The target, a MarR family DNA-binding transcriptional regulator from Paracoccaceae, had the sequence: MEAKDVNPRSLGFLITDVARLLRADLERRVARAGLALTSGEARALVHAAAAEGARQTHLAERMGVEPMTLCGYVDRLESQGLVARQPHPQDGRAKIVTLTPQGREMIREIAPLLAAMLADATEGMSQAQIDALRAALEHMRARLTSDEG

The starting design, a 92-residue minibinder, had the sequence: SSYEEEIIEMFKGAFKDKKEAGEELIKDKATPEQKKELKKAFEKLYEKTFKKLLKVLKKGGENVFFEANEIMLQMEEEADKITASFMDKIKQ

Here is the predicted structure of the unmutated complex.
């Protein structure tokens, strides 16, 4: 292996490129379904649904985006009536993000699109392969976040 | 085919995907003029962000992949803002 392959090209590039391709695929499915959301907005809504009542800053951390970037996605979702921001009950300077009834309905429309995306991307993989992939990615994530938890 | 060529192709693929997604979101509701304006906005985004990418690649170094990925993510975020602004205009 030559010095020019400092970060093994296939692994690092594959992870990054697969992540990009998944974002693009979900965005196309959302657009074809007529759901008028960009990829970032759809992802923000999904993360907000998964951790309802979380601080906006923690949502940004979970998505791997800058706080101002998430704020922009949340602004758009709020203007569409899909989420609401409220003061955190124990820290009035922090904001929490909750779903409106319209936001919950949007999640019901997005969920099958996300499932279809993942099913297509993993077609032909055994359950054992999928489980091993999940475990490997979870291990790498833990190493990169330095979470001692 | 160096790692630089692969990074460039990844970036171009990301841009193409964002542009096509934005065009799809507005295609049935936008006027021909609005479609042309969206195309121009994406072209300007490409030129700006690709220039940044080339600077990162010229600099090189052990963090080049991470830095290039950051620029790609920034381009995708700006593409979202462009698309969202056009969807807002069409609602008016």
């Amino acid at each position: 292996m030559e010095a020019k392959d400092v970060n093994p090209r296939s692994l690092g590039f594959l992870i990054t490129d697969v992540a990009r391709l998944l974002r693009a695929d979900l965005e196309r499915r959302v657009a074809r379904a007529g759901l008028a959301l960009t990829s970032g907005e759809a992802r923000a809504l999904v993360h907000a649904a998964a951790a309802e009542g979380a601080r906006q800053t923690h949502l940004a951390e979970r998505m791997g985006v800058e706080p101002m970037t998430l704020c922009g996605y949340v602004d758009r979702l709020e203007s569409q009536g899909l989420v609401a921001r409220q003061p955190h009950p124990q820290d009035g300077r922090a904001k929490i993000v909750t779903l409106t009834p319209q936001g919950r309905e949007m999640i019901r429309e997005i969920a099958p699109l996300l499932a279809a995306m993942l099913a297509d991307a993993t077609e032909g993989m055994s359950q054992a392969q999928i489980d091993a992939l999940r475990a490997a990615l979870e291990h790498m994530r833990a190493r990169l976040t330095s979470d001692e938890g | 085919s160096s790692y630089e060529e692969e990074i460039i192709e990844m970036f171009k693929g990301a841009f193409k995907d964002k542009k096509e997604a934005g065009e799809e979101l507005i295609k049935d509701k936008a006027t021909p003029e609005q479609k042309k304006e969206l195309k121009k906005a994406f072209e300007k985004l490409y030129e700006k962000t690709f220039k940044k990418l080339l600077k990162v690649l010229k600099k090189g170094g052990e963090n080049v992949f991470f830095e290039a990925n950051e620029i790609m993510l920034q381009m995708e975020e700006e593409a979202d803002k462009i698309t969202a602004s056009f969807m807002d205009k069409i609602k008016q």

The site was largely helical. It offered nonpolar surface at Phe13 and around Ala31 and Ala36, charges at Arg20, Arg23, Glu27, Arg28 and Arg76, and hydroxyl groups at Thr38, Thr69 and Tyr73. The binder met it with helices 1 and 3. All structures and changes in binding described here were computed, and none was checked by experiment. Each candidate carried edits to the binder and was compared with the reference, the best design up to that point.

The first candidate combined p.Ile7Leu, p.Leu73Ile and p.Asp80Glu, and was predicted to bind more weakly. Binder Ile7 and Leu73 had only grazed the target, whereas Asp80 had hydrogen-bonded to target Tyr73 and the Gly40 backbone. A longer side chain may have overshot those partners, but the modelled complex was unreliable and no single edit could be blamed.

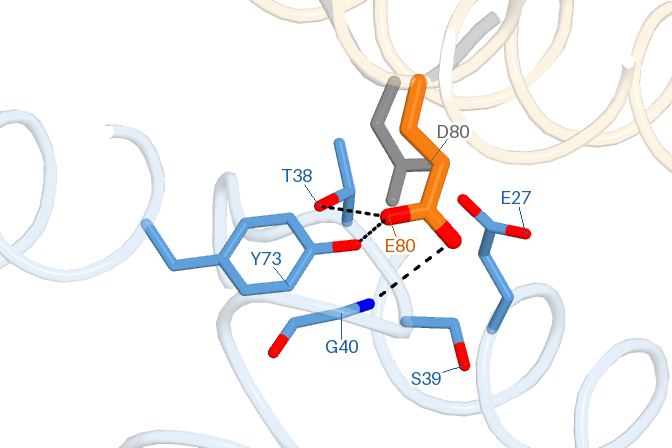
The p.Asp80Glu edit near target Thr38, Gly40 and Tyr73, with the old side chain gray, the new one orange and target residues blue. The close-ups each come from a single predicted structure, whose polar contacts are dashed; the text goes by what most predictions agree on, which may be fewer bonds.

With p.Met10Gln, p.Glu76Asp and p.Asp80Leu, predicted affinity decreased sharply. No dependable pose emerged, but the edits altered Met10's packing against target Phe13 and Asp17, shortened the acid paired with target Arg23, and removed Asp80's hydrogen-bonding group. Any of these could have mattered.

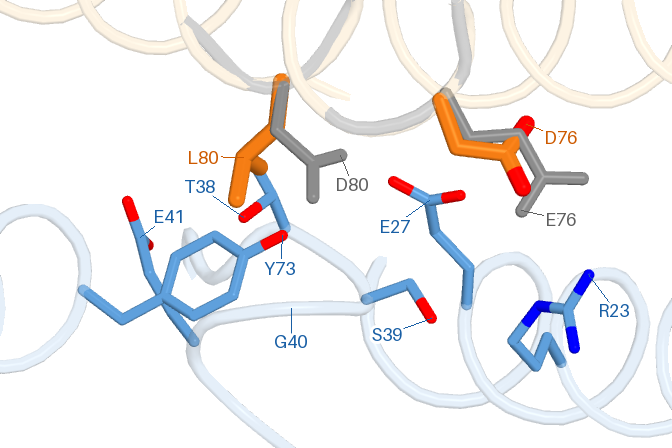
The p.Asp80Leu and p.Glu76Asp edits, laid onto the reference pose, near target Arg23, Thr38 and Tyr73.

After p.Tyr3Phe, predicted binding was essentially unchanged. The tyrosine in helix 1 had made no consistent contact, and the phenylalanine rested against target Pro8. This peripheral contact apparently added little, and the edit was not kept.

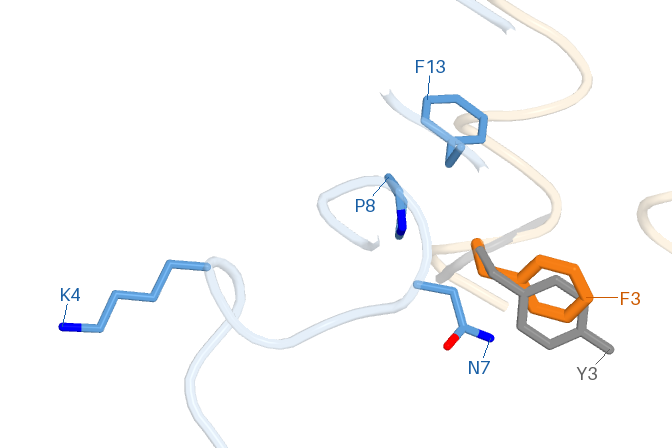
The p.Tyr3Phe edit near target Pro8 and Phe13.

The edit p.Glu77Gln was predicted to impair binding. Glu77, in helix 3, had packed against target Thr69 and hydrogen-bonded to it. A neutral amide may have been a poorer partner in this setting, although the pose was too uncertain to show it.

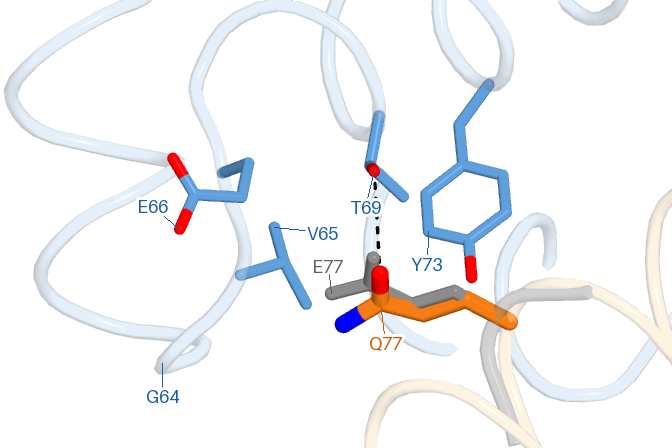
The p.Glu77Gln edit near target Glu66, Thr69 and Tyr73.

A candidate carrying p.Met72Trp was expected to be a weaker binder. The flexible methionine in helix 3 had lain against target Arg20. The candidate could not be placed reliably, and a rigid indole may have been unable to follow the same path.

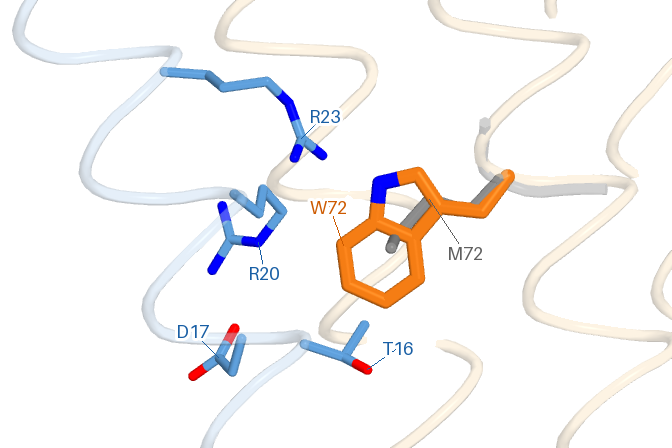
The p.Met72Trp edit near target Arg20 and Arg23.

With p.Ala14Leu, predicted binding was greatly reduced. Ala14 had met target Arg20 from helix 1 with just a methyl group. No trustworthy pose remained, suggesting little room there for a larger side chain.

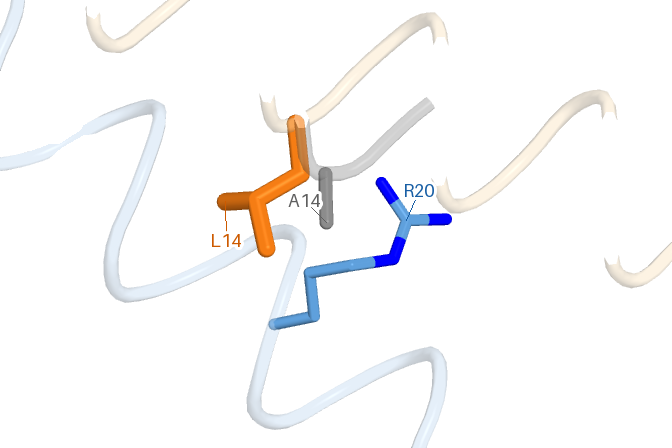
The p.Ala14Leu edit beside target Arg20.

The edit p.Leu25Phe was predicted to improve binding greatly. Leucine had touched target Ala31 and Ala36. Phenylalanine kept Ala31 and gave up Ala36, but spread across Glu27, Val30, Leu37 and Thr38. The broad ring probably buried nonpolar surface, where a target helix met a loop, that leucine had left uncovered. This candidate became the reference.

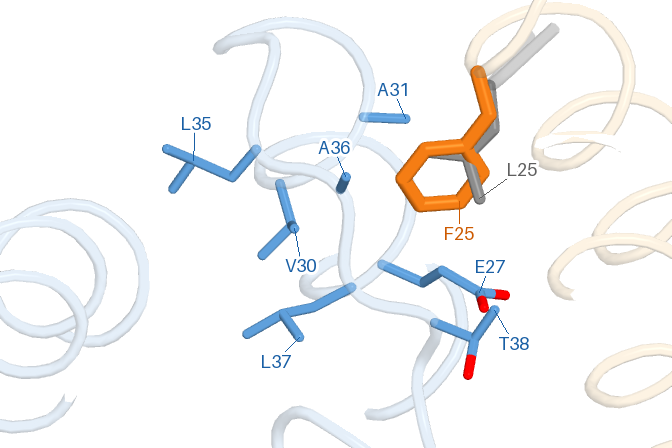
The p.Leu25Phe edit among target Glu27, Val30, Ala31, Leu37 and Thr38.

Together, p.Phe65Thr, p.Met72Gln and p.Asp80Asn were predicted to weaken binding severely. They removed the ring lying on target Phe13 and Thr16, put a polar amide in place of the methionine against Arg20, and neutralized Asp80. Any relief from Asp80's like-charge approach to target Glu27 was evidently insufficient, though without a credible pose the effects could not be separated.

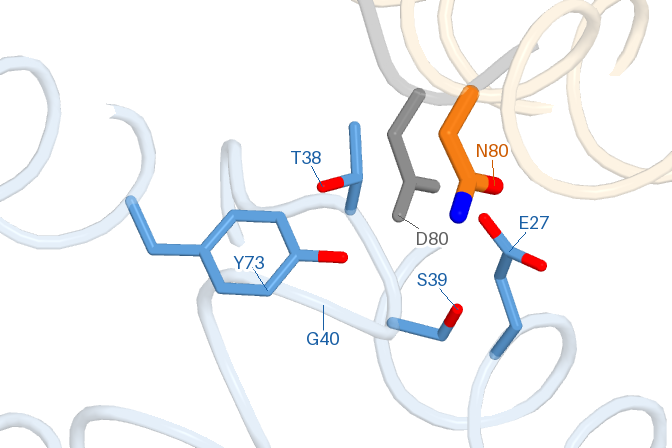
The p.Asp80Asn edit near target Glu27, Thr38, Gly40 and Tyr73.

Predicted affinity decreased with p.Asn69Asp. Both side chains merely brushed target Thr16, so the local contact explained little. Elsewhere, binder Met10 and Met72 lost their packing on target Arg20, and binder Asp17 lost its salt bridge to Arg28, suggesting that the new charge had shifted the interface.

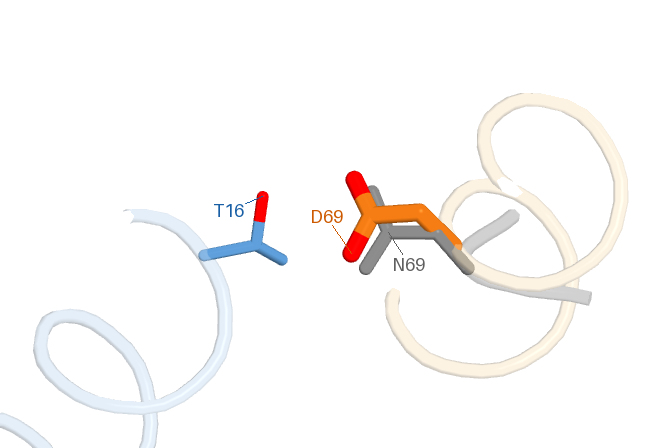
The p.Asn69Asp edit beside target Thr16.

The combination of p.Ala14Asp, p.Leu73Phe and p.Ala84Ser was expected to be a much weaker binder. Ser84 kept its contact with target Arg76 and added a hydrogen bond to Glu41, while Phe73 remained marginal to Arg23. Asp14 packed on target Arg20 without forming a salt bridge, and binder Met10 lost contact with that arginine. Crowding at position 14 would agree with the leucine result, but this candidate did not isolate it.

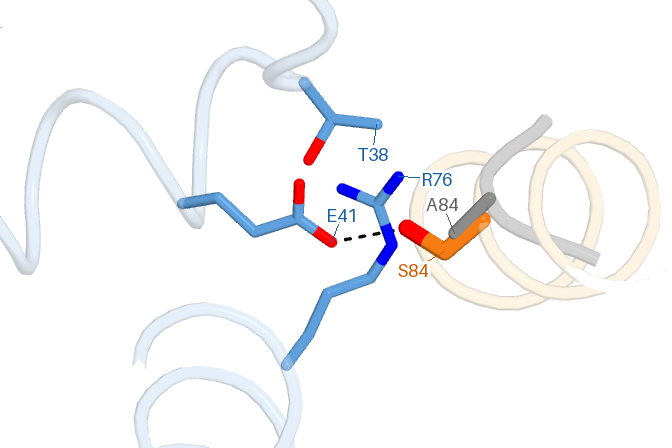
The p.Ala84Ser edit near target Thr38, Glu41 and Arg76.

The edit p.Glu62Phe was predicted to impair binding severely. Glu62 sat in a binder loop with no lasting target contact, and the candidate had no well-defined pose. The contacts did not explain this result.

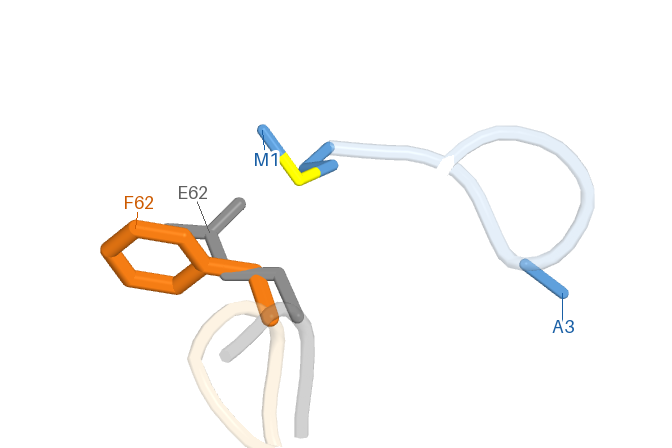
The p.Glu62Phe edit near target Met1 and Ala3.

With p.Tyr3Phe, p.Phe25Gln and p.Met72Ile, predicted affinity fell steeply. In this reference, Tyr3 touched target Val6 and Pro8, Phe25 covered the patch around Val30, and Met72 lay on Arg20. Losing the ring at position 25 was a plausible cause, but the edits came together and the pose was uncertain.

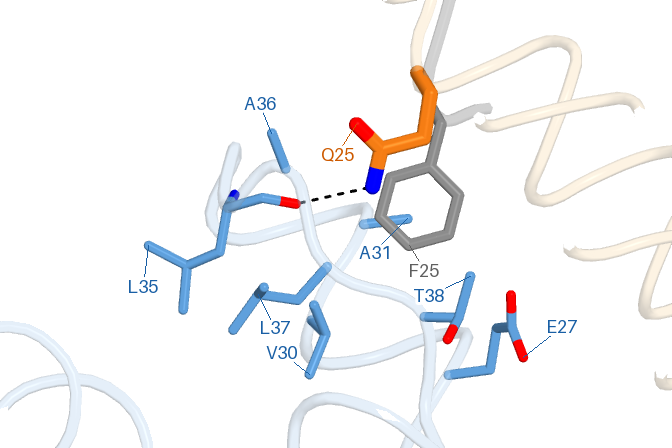
The p.Phe25Gln edit near target Val30, Ala31, Leu37 and Thr38.

On its own, p.Met72Ile was predicted to bind far more weakly. Isoleucine scarcely reached target Arg20, against which methionine had packed. Since tryptophan had also fared poorly, the position seemed to need a long, slender, flexible chain, with hydrophobicity alone not enough.

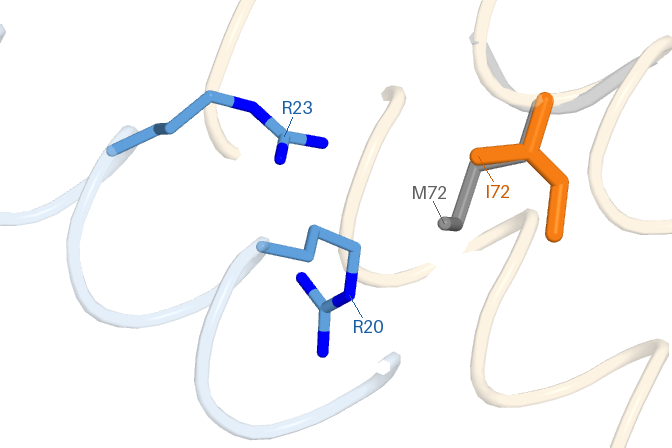
The p.Met72Ile edit near target Arg20 and Arg23.

For p.Tyr3Asn, p.Glu24Gln and p.Asp88Glu, predicted binding was markedly reduced. Position 3 exchanged target Val6 and Pro8 for Phe13, which binder Ile7 now also contacted. Gln24 kept target Ala31 but lost Arg32, and Glu88 gave up the salt bridge to Arg76, only skimming Ser79. Keeping the charge had not preserved that ion pair, although its share of the loss was unknown.

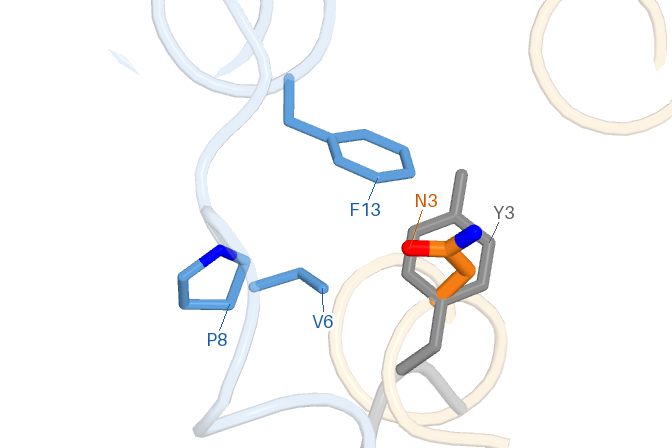
The p.Tyr3Asn edit near target Val6, Pro8 and Phe13.

The candidate with p.Gln74Lys, p.Glu77Gln and p.Ala84Ser was predicted to bind more tightly. Lys74 formed a salt bridge with target Glu66, where glutamine had made no regular contact. Ser84 hydrogen-bonded to target Glu41, and binder Asp80 gained a hydrogen bond to Thr38. Gln77 still packed on target Thr69; Glu77 had no hydrogen bond there in this reference, perhaps making it cheaper to replace than before. The new polar pairs probably helped, but no edit could take sole credit. All three were carried into the new reference.

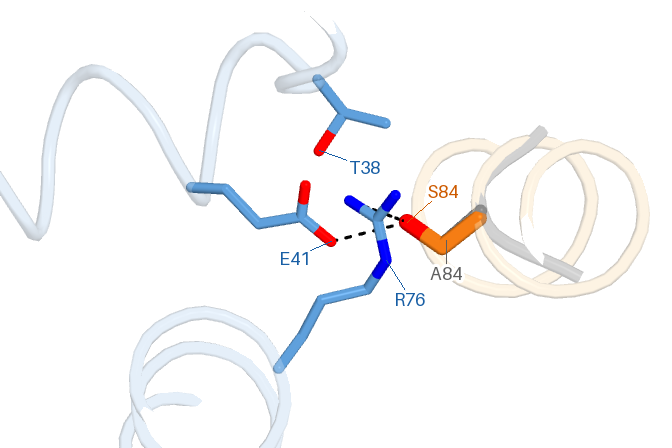
The p.Ala84Ser edit with target Thr38, Glu41 and Arg76.

With p.Met10Trp, predicted affinity stayed about the same. Tryptophan kept target Phe13 and Asp17 and hydrogen-bonded to the latter, but lost Thr16 and Arg20. Binder Ala14 gained packing on target Arg20, while binder Glu6 and Phe65 lost target Phe13 and Gly12, respectively. Gains and losses apparently balanced, and methionine was retained.

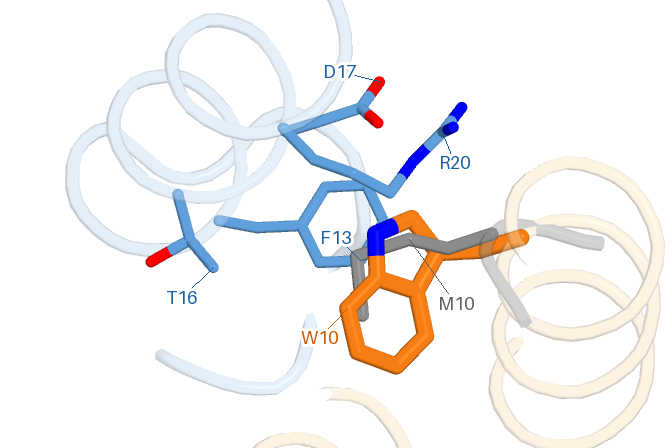
The p.Met10Trp edit among target Phe13, Thr16, Asp17 and Arg20.

The edit p.Leu73Lys was predicted to reduce binding greatly. Leucine had made only glancing contact with target Arg23. Lysine may have been repelled by that arginine or disturbed the binder's own packing, but the pose was too doubtful to tell.

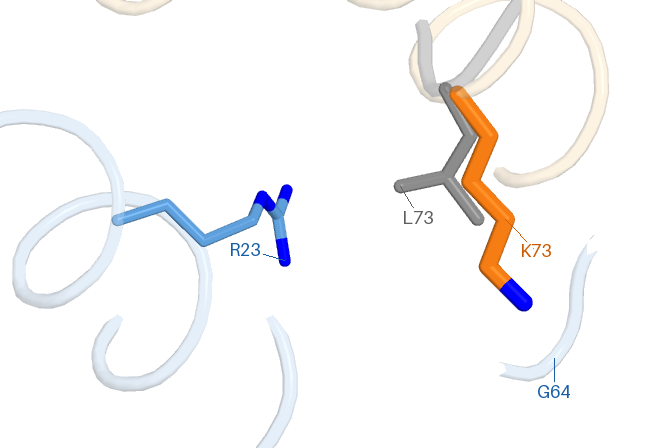
The p.Leu73Lys edit, laid onto the reference pose, near target Arg23 and Gly64.

The best design overall carried p.Leu25Phe, p.Gln74Lys, p.Glu77Gln and p.Ala84Ser. It had a confidently modelled interface and was predicted to bind far more tightly than the start. Its sequence was: SSYEEEIIEMFKGAFKDKKEAGEEFIKDKATPEQKKELKKAFEKLYEKTFKKLLKVLKKGGENVFFEANEIMLKMEQEADKITSSFMDKIKQ

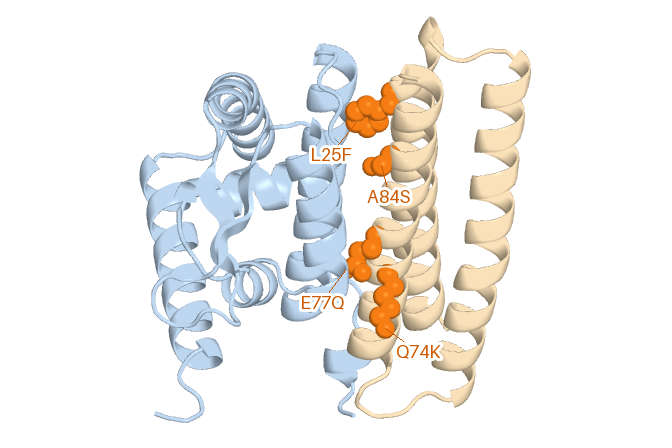
The final complex, with the target pale blue, the binder pale orange and side chains that differ from the start as orange spheres.

The predictions favored an aromatic ring at binder position 25, covering target Val30, Ala31 and Leu37; this was the clearest single gain. Around target Arg20 they favored a small alanine at 14 and a flexible methionine at 72. Binder Phe65 and Met10 covered target Phe13, with tryptophan tolerated at 10.

The favored polar arrangement paired binder Asp17 with target Arg20 and Arg28, Lys18 with Glu27, Glu76 with Arg23, and Asp88 with Arg76. Binder Asp80 hydrogen-bonded to target Thr38, Gly40 and Tyr73, and every candidate that replaced it fared worse, though always alongside other edits. Lys74 facing target Glu66 and Ser84 facing Glu41 were favored as a set with Gln77, which had been unfavorable alone in the starting design.

The predictions argued against enlarging position 14, placing bulky or branched residues at 72, and introducing aspartate at 69, lysine at 73 or phenylalanine at 62. The last three positions had little or no target contact, yet were not free to vary.